# Side-chain replacements in a nanobody against HPr

The target was the phosphocarrier protein HPr from Enterocloster.

Target sequence: MLEERFVLKDSMGLHARPAAQLMMALKDIQSAVTISGNGEQVDGKDVIQILSLGCVQGDQITFTAEGPDEEKAMEAVRRVMKELDC

Starting nanobody, numbered sequentially like the target: QVQLVESGGGLVQAGGSLRLSCAASGFPSDDYIAAWYRQAPGKEREWVAAIDSPGDHIRYADSVKGRFTISRDNAKNTVYLQMNSLKPEDTAVYYCNVLIMLPGGRPDEYWGQGTQVTVSA

Predicted complex (target, then binder):
């Protein structure tokens, strides 16, 4: 199990474009990927669930990857998160 | 050219109802995810509700559950937000948001210009 925390820098938070980019990056990942924020936990591969976190700029979110390819999963998460708000 | 036009906002007393509409035009298909956001003065834009293209997957922010209903009419290419039991805290500009997946799996996101909702005590 791998766990990594991010601070959202995008003024719109985790809106539909970044949510879809996460879903696409994780589409072929076998490991379970969970996103935690605002007291909620959601499936990191599901756009509507990601939106439902309701995260905004400055919020901390945590990704958890657990499975056979959990290192690939977290690498994909880091890549997407770095490109969205940096 | 894709366009989203919100309507149905206005001034209403607390406890009242409004129905917002988001008319979508220029989309290559009705296979899109739609959401409503709102932004009150001095606050960040916050997510309110989302619905997928068939209408089978719907989620609401905790602050509006049981009071607001998102729906869509694919024949009219229009998304609705029925807002009941309105509170002064619901006062905001409401924005329609649409996500489509272009060929090659590329996400493309659109926003409307917003419609003002004001709820008086």
């Amino acid at each position: 199990m791998l766990e990594e925390r991010f601070v959202l820098k995008d003024s719109m938070g985790l809106h539909a474009r970044p949510a879809a980019q996460l879903m696409m990056a994780l589409k072929d990942i076998q490991s379970a990927v969970t996103i935690s924020g605002n007291g909620e936990q959601v499936d990191g591969k599901d756009v509507i669930q990601i939106l439902s976190l309701g995260c905004v700029q400055g919020d901390q979110i945590t990704f958890t990857a657990e499975g056979p390819d959990e290192e690939k999963a977290m690498e994909a998460v880091r890549r997407v998160m770095k490109e969205l708000d940096c | 050219q894709v366009q989203l036009v919100e309507s149905g906002g206005g001034l209403v007393q607390a406890g009242g109802s409004l129905r917002l509409s988001c008319a979508a035009s220029g989309f290559p298909s009705d296979d899109y995810i739609a959401a409503w956001y709102r932004q009150a003065p001095g606050k960040e834009r916050e997510w309110v509700a989302a619905i997928d293209s068939p209408g089978d997957h719907i989620r609401y922010a905790d602050s509006v559950k049981g009071r607001f209903t998102i729906s869509r009419d694919n024949a009219k290419n229009t998304v609705y937000l029925q807002m009941n039991s309105l509170k002064p805290e619901d006062t905001a500009v409401y924005y329609c948001n649409v996500l489509i997946m272009l060929p090659g799996g590329r996400p493309d996101e659109y926003w409307g210009q917003g419609t003002q909702v004001t709820v008086s005590a």

Every structure and effect on binding described here was predicted by computation rather than measured.

## Step 1. Arg59Glu and Gly105Tyr

Together, Arg59Glu and Gly105Tyr gave poorer predicted binding, and the parent sequence was retained. In CDR2, Arg59 had lain against the target's Ile48, Gln49 and Ser52, hydrogen-bonding to the serine. The shorter glutamate lost that bond and the Gln49 contact, which may explain the decline. In CDR3, Tyr105 only grazed the target's Met24, as glycine had.

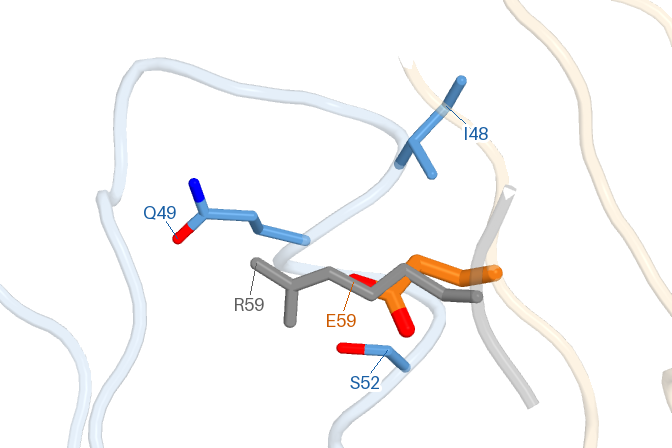
Arg59Glu beside Ile48, Gln49 and Ser52, with the old side chain gray, the new one orange and target residues blue. Each close-up shows one of several predicted models, with close polar atoms joined by dashes; only those that persist from model to model count as bonds in the text.

## Step 2. Asn97Tyr

For the Asn97Tyr variant, the interface was predicted to be far weaker, and the replacement was discarded. Asn97, at the base of CDR3, had only brushed the target's Ala16, yet tyrosine left the model without a reliable complex. The position probably lacked room for a ring.

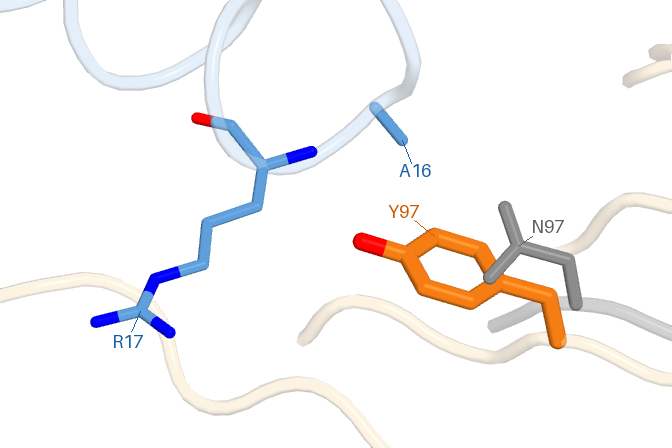
Asn97Tyr near the target's Ala16 and Arg17.

## Step 3. Ile51Leu

Ile51Leu left predicted binding about level with the parent sequence and was not adopted. Both isomers made only marginal contact from CDR2 with the target's Ile48, so moving the side chain's branch had little to alter.

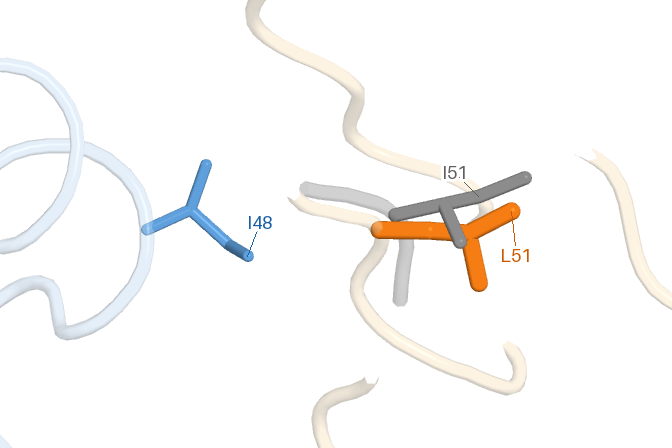
Ile51Leu near the target's Ile48.

## Step 4. Ile33Lys and Asn97Phe

With Ile33Lys and Asn97Phe, the complex was expected to form far less readily, and both were rejected. No dependable binding arrangement emerged. Ile33 in CDR1 had rested on the target's Val47 and Ile48, a nonpolar surface ill suited to lysine's charge, although another ring at position 97 might have been enough to cause the loss.

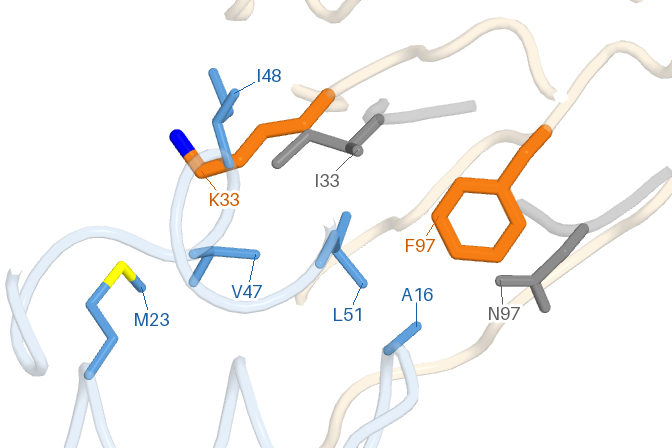
Ile33Lys and Asn97Phe with the target's Ala16, Met23, Val47, Ile48 and Leu51.

## Step 5. Leu99Gly and Met101Phe

The net result of Leu99Gly and Met101Phe was improved predicted binding, and this variant became the parent sequence. Glycine gave up most of leucine's contact with the target's Ala16 and Ala20. Nearby in CDR3, Phe101 covered the target's Ala20, Met23 and Met24, where methionine had reached only Met24.

The binder's Ile33, Tyr37 and Ala50 also gained contacts with the target's Ala16, His15 and Leu51, respectively. The surfaces may have settled closer together, but neither replacement could be credited alone.

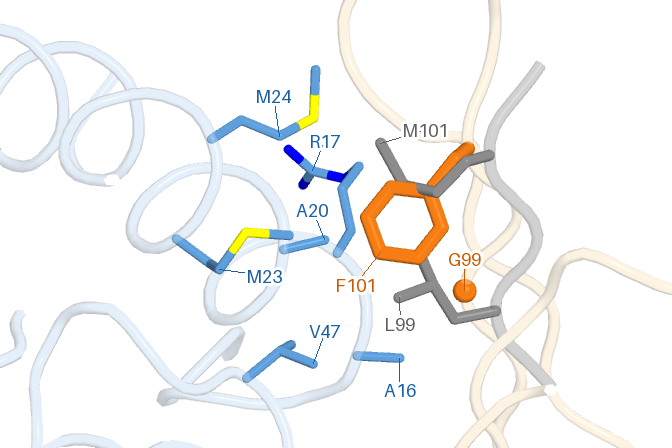
Met101Phe and Leu99Gly with the target's Ala16, Ala20, Met23 and Met24.

## Step 6. Arg59Tyr and Pro107Glu

For the Arg59Tyr and Pro107Glu variant, modelled binding was far worse, so neither was kept. Tyr59 touched the same target residues as arginine. In CDR3, Pro107 had lain on the target's Ala20, Gln21 and Met24. Glutamate lost Met24 but formed a salt bridge with Arg17 and a hydrogen bond to Gln21. These seemingly favorable contacts did not explain the result, though stripping water from a charged group can cost more than pairing it returns.

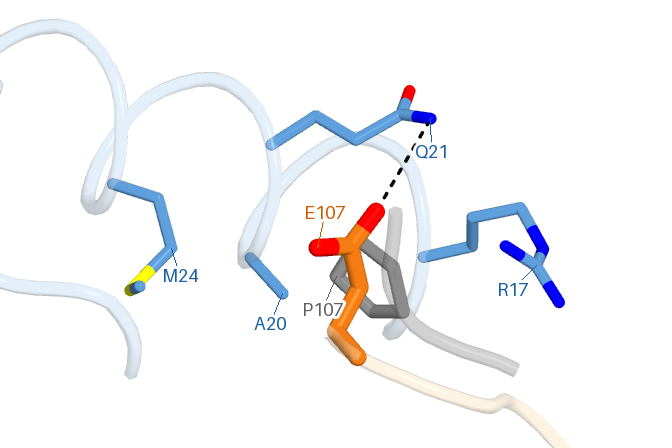
Pro107Glu with the target's Arg17, Ala20, Gln21 and Met24.

## Step 7. Phe101Ile

After Phe101Ile, predicted binding held roughly steady, and phenylalanine stayed. Isoleucine retained the target's Met24 but lost Ala20 and Met23, while the binder's Arg106 no longer sat close to the like-charged target Arg17. These effects may have offset each other, or the ring's extra reach may have mattered little.

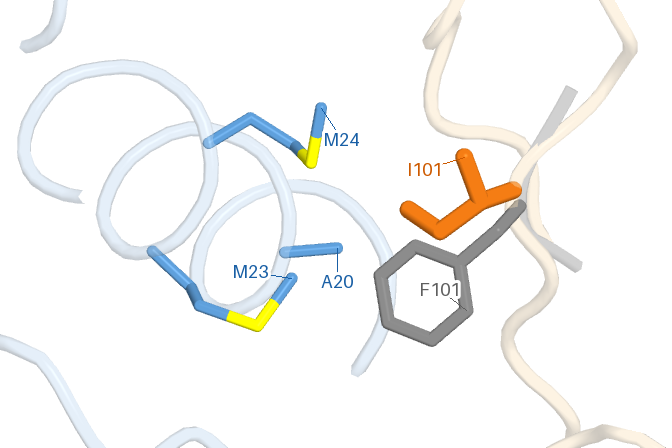
Phe101Ile with the target's Ala20, Met23 and Met24.

## Step 8. Pro54Ser and Gly99Leu

With Pro54Ser and Gly99Leu, the complex was expected to form about as readily, and the parent sequence stood. Position 54 in CDR2 made no lasting contact either way. Leu99 regained the target's Ala16 and Ala20, and the binder's Arg59 recovered its hydrogen bond to Ser52. However, the binder's Ile33 lost Ala16, Ala50 lost Leu51, and Asn97 lost a hydrogen bond to the Ala16 backbone, suggesting an even trade.

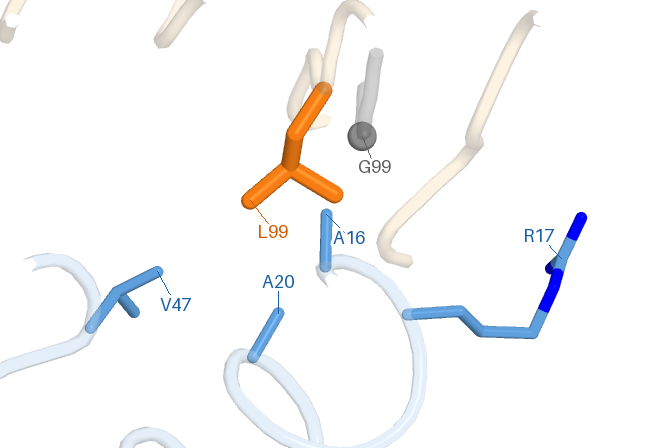
Gly99Leu with the target's Ala16, Arg17, Ala20 and Val47.

## Step 9. Asn97Ala and Glu109Trp

Asn97Ala and Glu109Trp brought far poorer predicted binding and were dropped. Asn97 had hydrogen-bonded to the target's Ala16 backbone. Glu109, in CDR3, had bonded to the backbone of Ala16 and Arg17 while lying against His15 and Arg17. Neither new side chain could accept such bonds, a plausible reason why no credible complex was obtained.

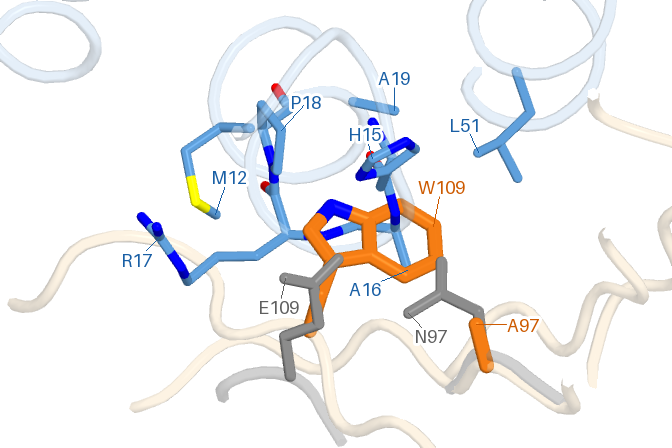
Glu109Trp and Asn97Ala, laid onto the earlier design's pose, near the target's His15, Ala16 and Arg17.

## Step 10. Glu109Tyr

For the Glu109Tyr variant, the predicted interface was far weaker and its geometry uncertain, so glutamate remained. The target's Ala16 and Arg17 begin a helix, where exposed backbone NH groups suit a carboxylate. Tyrosine presumably could not cap that helix end in the same way.

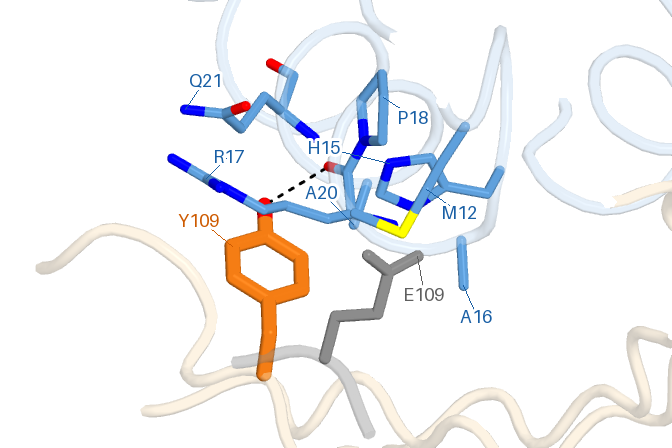
Glu109Tyr near the target's His15, Ala16, Arg17 and Pro18.

## Step 11. Asp56Thr and His57Asn

Asp56Thr and His57Asn improved predicted binding over the parent sequence, and both CDR2 replacements were carried forward. Asn57 kept histidine's contact with the target's Ile48 and added a hydrogen bond to Asp46, whose carboxylate suits an amide donor. Position 56 had no persistent contact before or after. The new bond was a plausible cause, although removing a negative charge could also have helped.

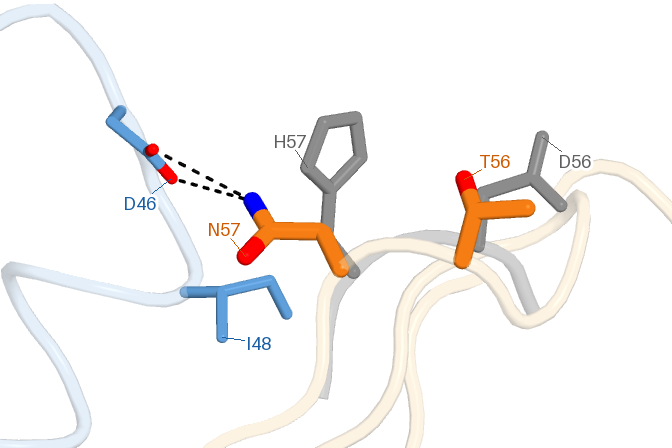
His57Asn and Asp56Thr near the target's Asp46 and Ile48.

## Step 12. Pro107Ile

With Pro107Ile, the complex was expected to form more readily, and this variant became the parent sequence. Isoleucine kept proline's contacts with the target's Ala20 and Gln21 and exchanged Met24 for Arg17. Its branched hydrocarbon probably fitted the helix face better, since arginine and glutamine both offer nonpolar stems beneath their polar tips.

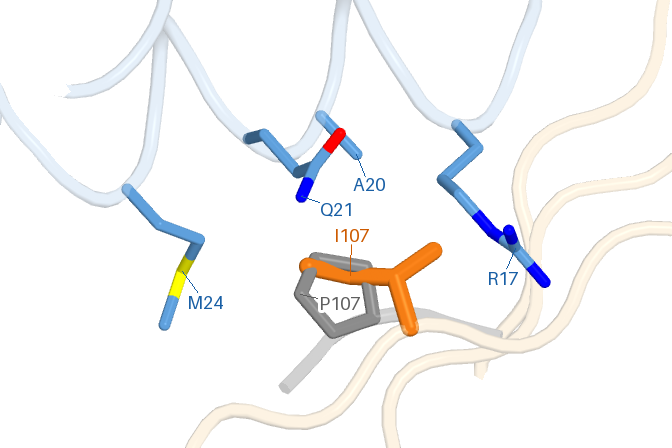
Pro107Ile with the target's Arg17, Ala20, Gln21 and Met24.

## Step 13. Ile107Thr

The consequence of Ile107Thr was poorer predicted binding, and isoleucine was retained. Threonine, also branched but smaller and more polar, touched the target's Ala20 while losing Arg17 and Gln21. This supported the inference that nonpolar reach mattered here.

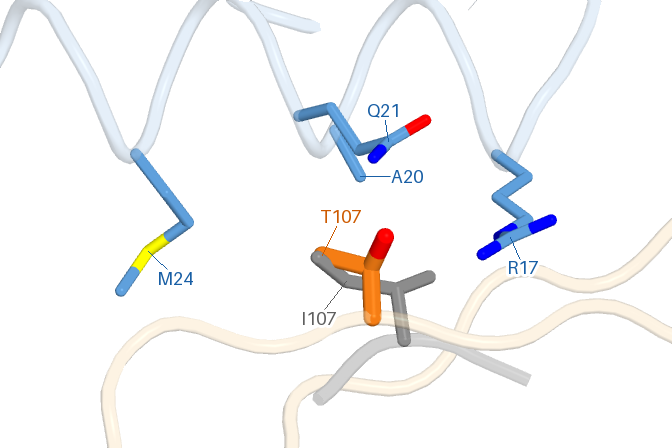
Ile107Thr with the target's Arg17, Ala20, Gln21 and Met24.

## Step 14. Arg59Ser and Ile107Val

For the Arg59Ser and Ile107Val variant, modelled binding was worse, and the pair was set aside. Val107 preserved isoleucine's contacts, and its backbone hydrogen-bonded to the target's Arg17. Ser59 lost the target's Gln49 and scarcely reached Ile48 and Ser52. Shortening residue 59 was thus the likelier cause, though it was not tested alone.

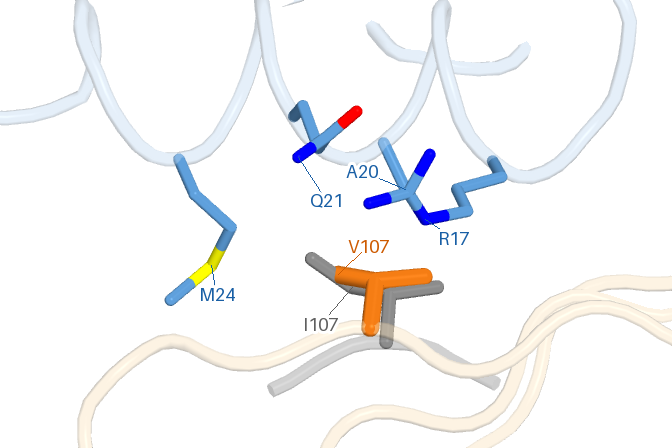
Ile107Val with the target's Arg17, Ala20, Gln21 and Met24.

## Step 15. Ile58Trp and Arg59Leu

Under Ile58Trp and Arg59Leu, predicted binding fell below that of the parent sequence, which was kept. Trp58, like isoleucine, only skimmed the target's Ile48, and Leu59 retained arginine's partners. The binder's Asn57, however, lost both its bond to the target's Asp46 and its contact with Ile48, suggesting that one or both replacements had shifted CDR2.

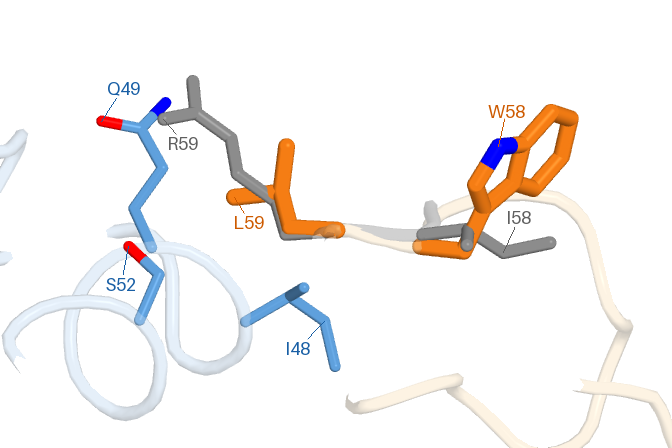
Arg59Leu and Ile58Trp near the target's Ile48, Gln49 and Ser52.

## Step 16. Asn57Val and Glu109Tyr

With Asn57Val and Glu109Tyr, the complex was expected to form far less readily, and both were rejected. The model found no trustworthy arrangement. Valine could not donate asparagine's hydrogen bond to the target's Asp46, and tyrosine removed the carboxylate that had bonded to His15 and the Ala16 and Arg17 backbone. Glu109Tyr alone had been similarly disruptive, so valine's share remained unknown.

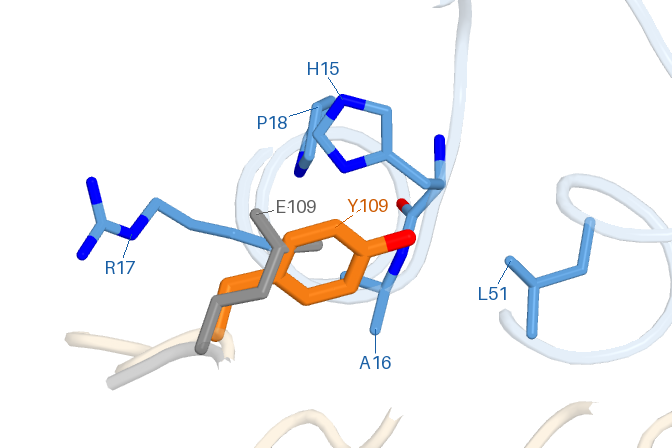
Glu109Tyr, laid onto the earlier design's pose, near the target's His15, Ala16 and Arg17.

## The final design and the target's preferences

The best design came from step 12 and carried Asp56Thr, His57Asn, Leu99Gly, Met101Phe and Pro107Ile. It was predicted to bind far better than the starting nanobody, with a confidently modelled interface.

Final sequence: QVQLVESGGGLVQAGGSLRLSCAASGFPSDDYIAAWYRQAPGKEREWVAAIDSPGTNIRYADSVKGRFTISRDNAKNTVYLQMNSLKPEDTAVYYCNVGIFLPGGRIDEYWGQGTQVTVSA

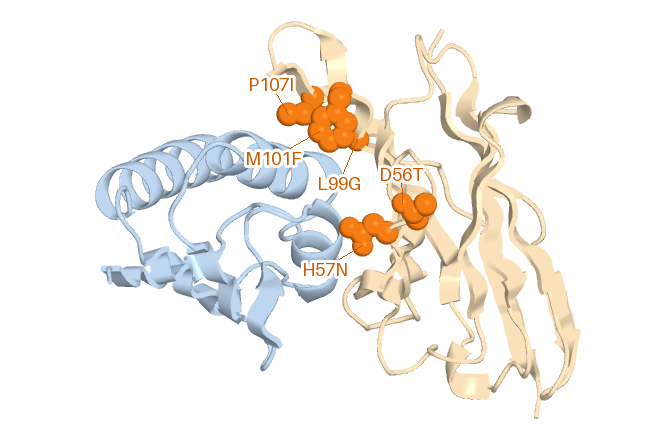
The whole final complex, with the target pale blue, the binder pale orange and side chains that differ from the start as orange spheres.

The predictions favored a polar anchor at the target's His15, Ala16 and Arg17, supplied by the binder's Glu109 and the compact Asn97. Along the adjoining helix, they favored nonpolar side chains: Ile107 against the target's Arg17, Ala20 and Gln21, and phenylalanine or isoleucine at binder position 101 against Met24. Position 99 appeared to tolerate either glycine or leucine.

Around the target's Val47, Ile48, Leu51 and Ser52, the favored design provided hydrophobic cover from Ile33, Trp47 and Ala50, with Asn57 donating a hydrogen bond to the target's Asp46. Arg59 spanned the target's Ile48, Gln49 and Ser52. Every variant that replaced it fared worse, although each carried a second replacement.

The predictions argued most strongly against aromatic rings at binder positions 97 and 109, and also against the smaller, polar threonine at 107. With less certainty, they discouraged introducing charge at 33 or 107, even where a salt bridge could form.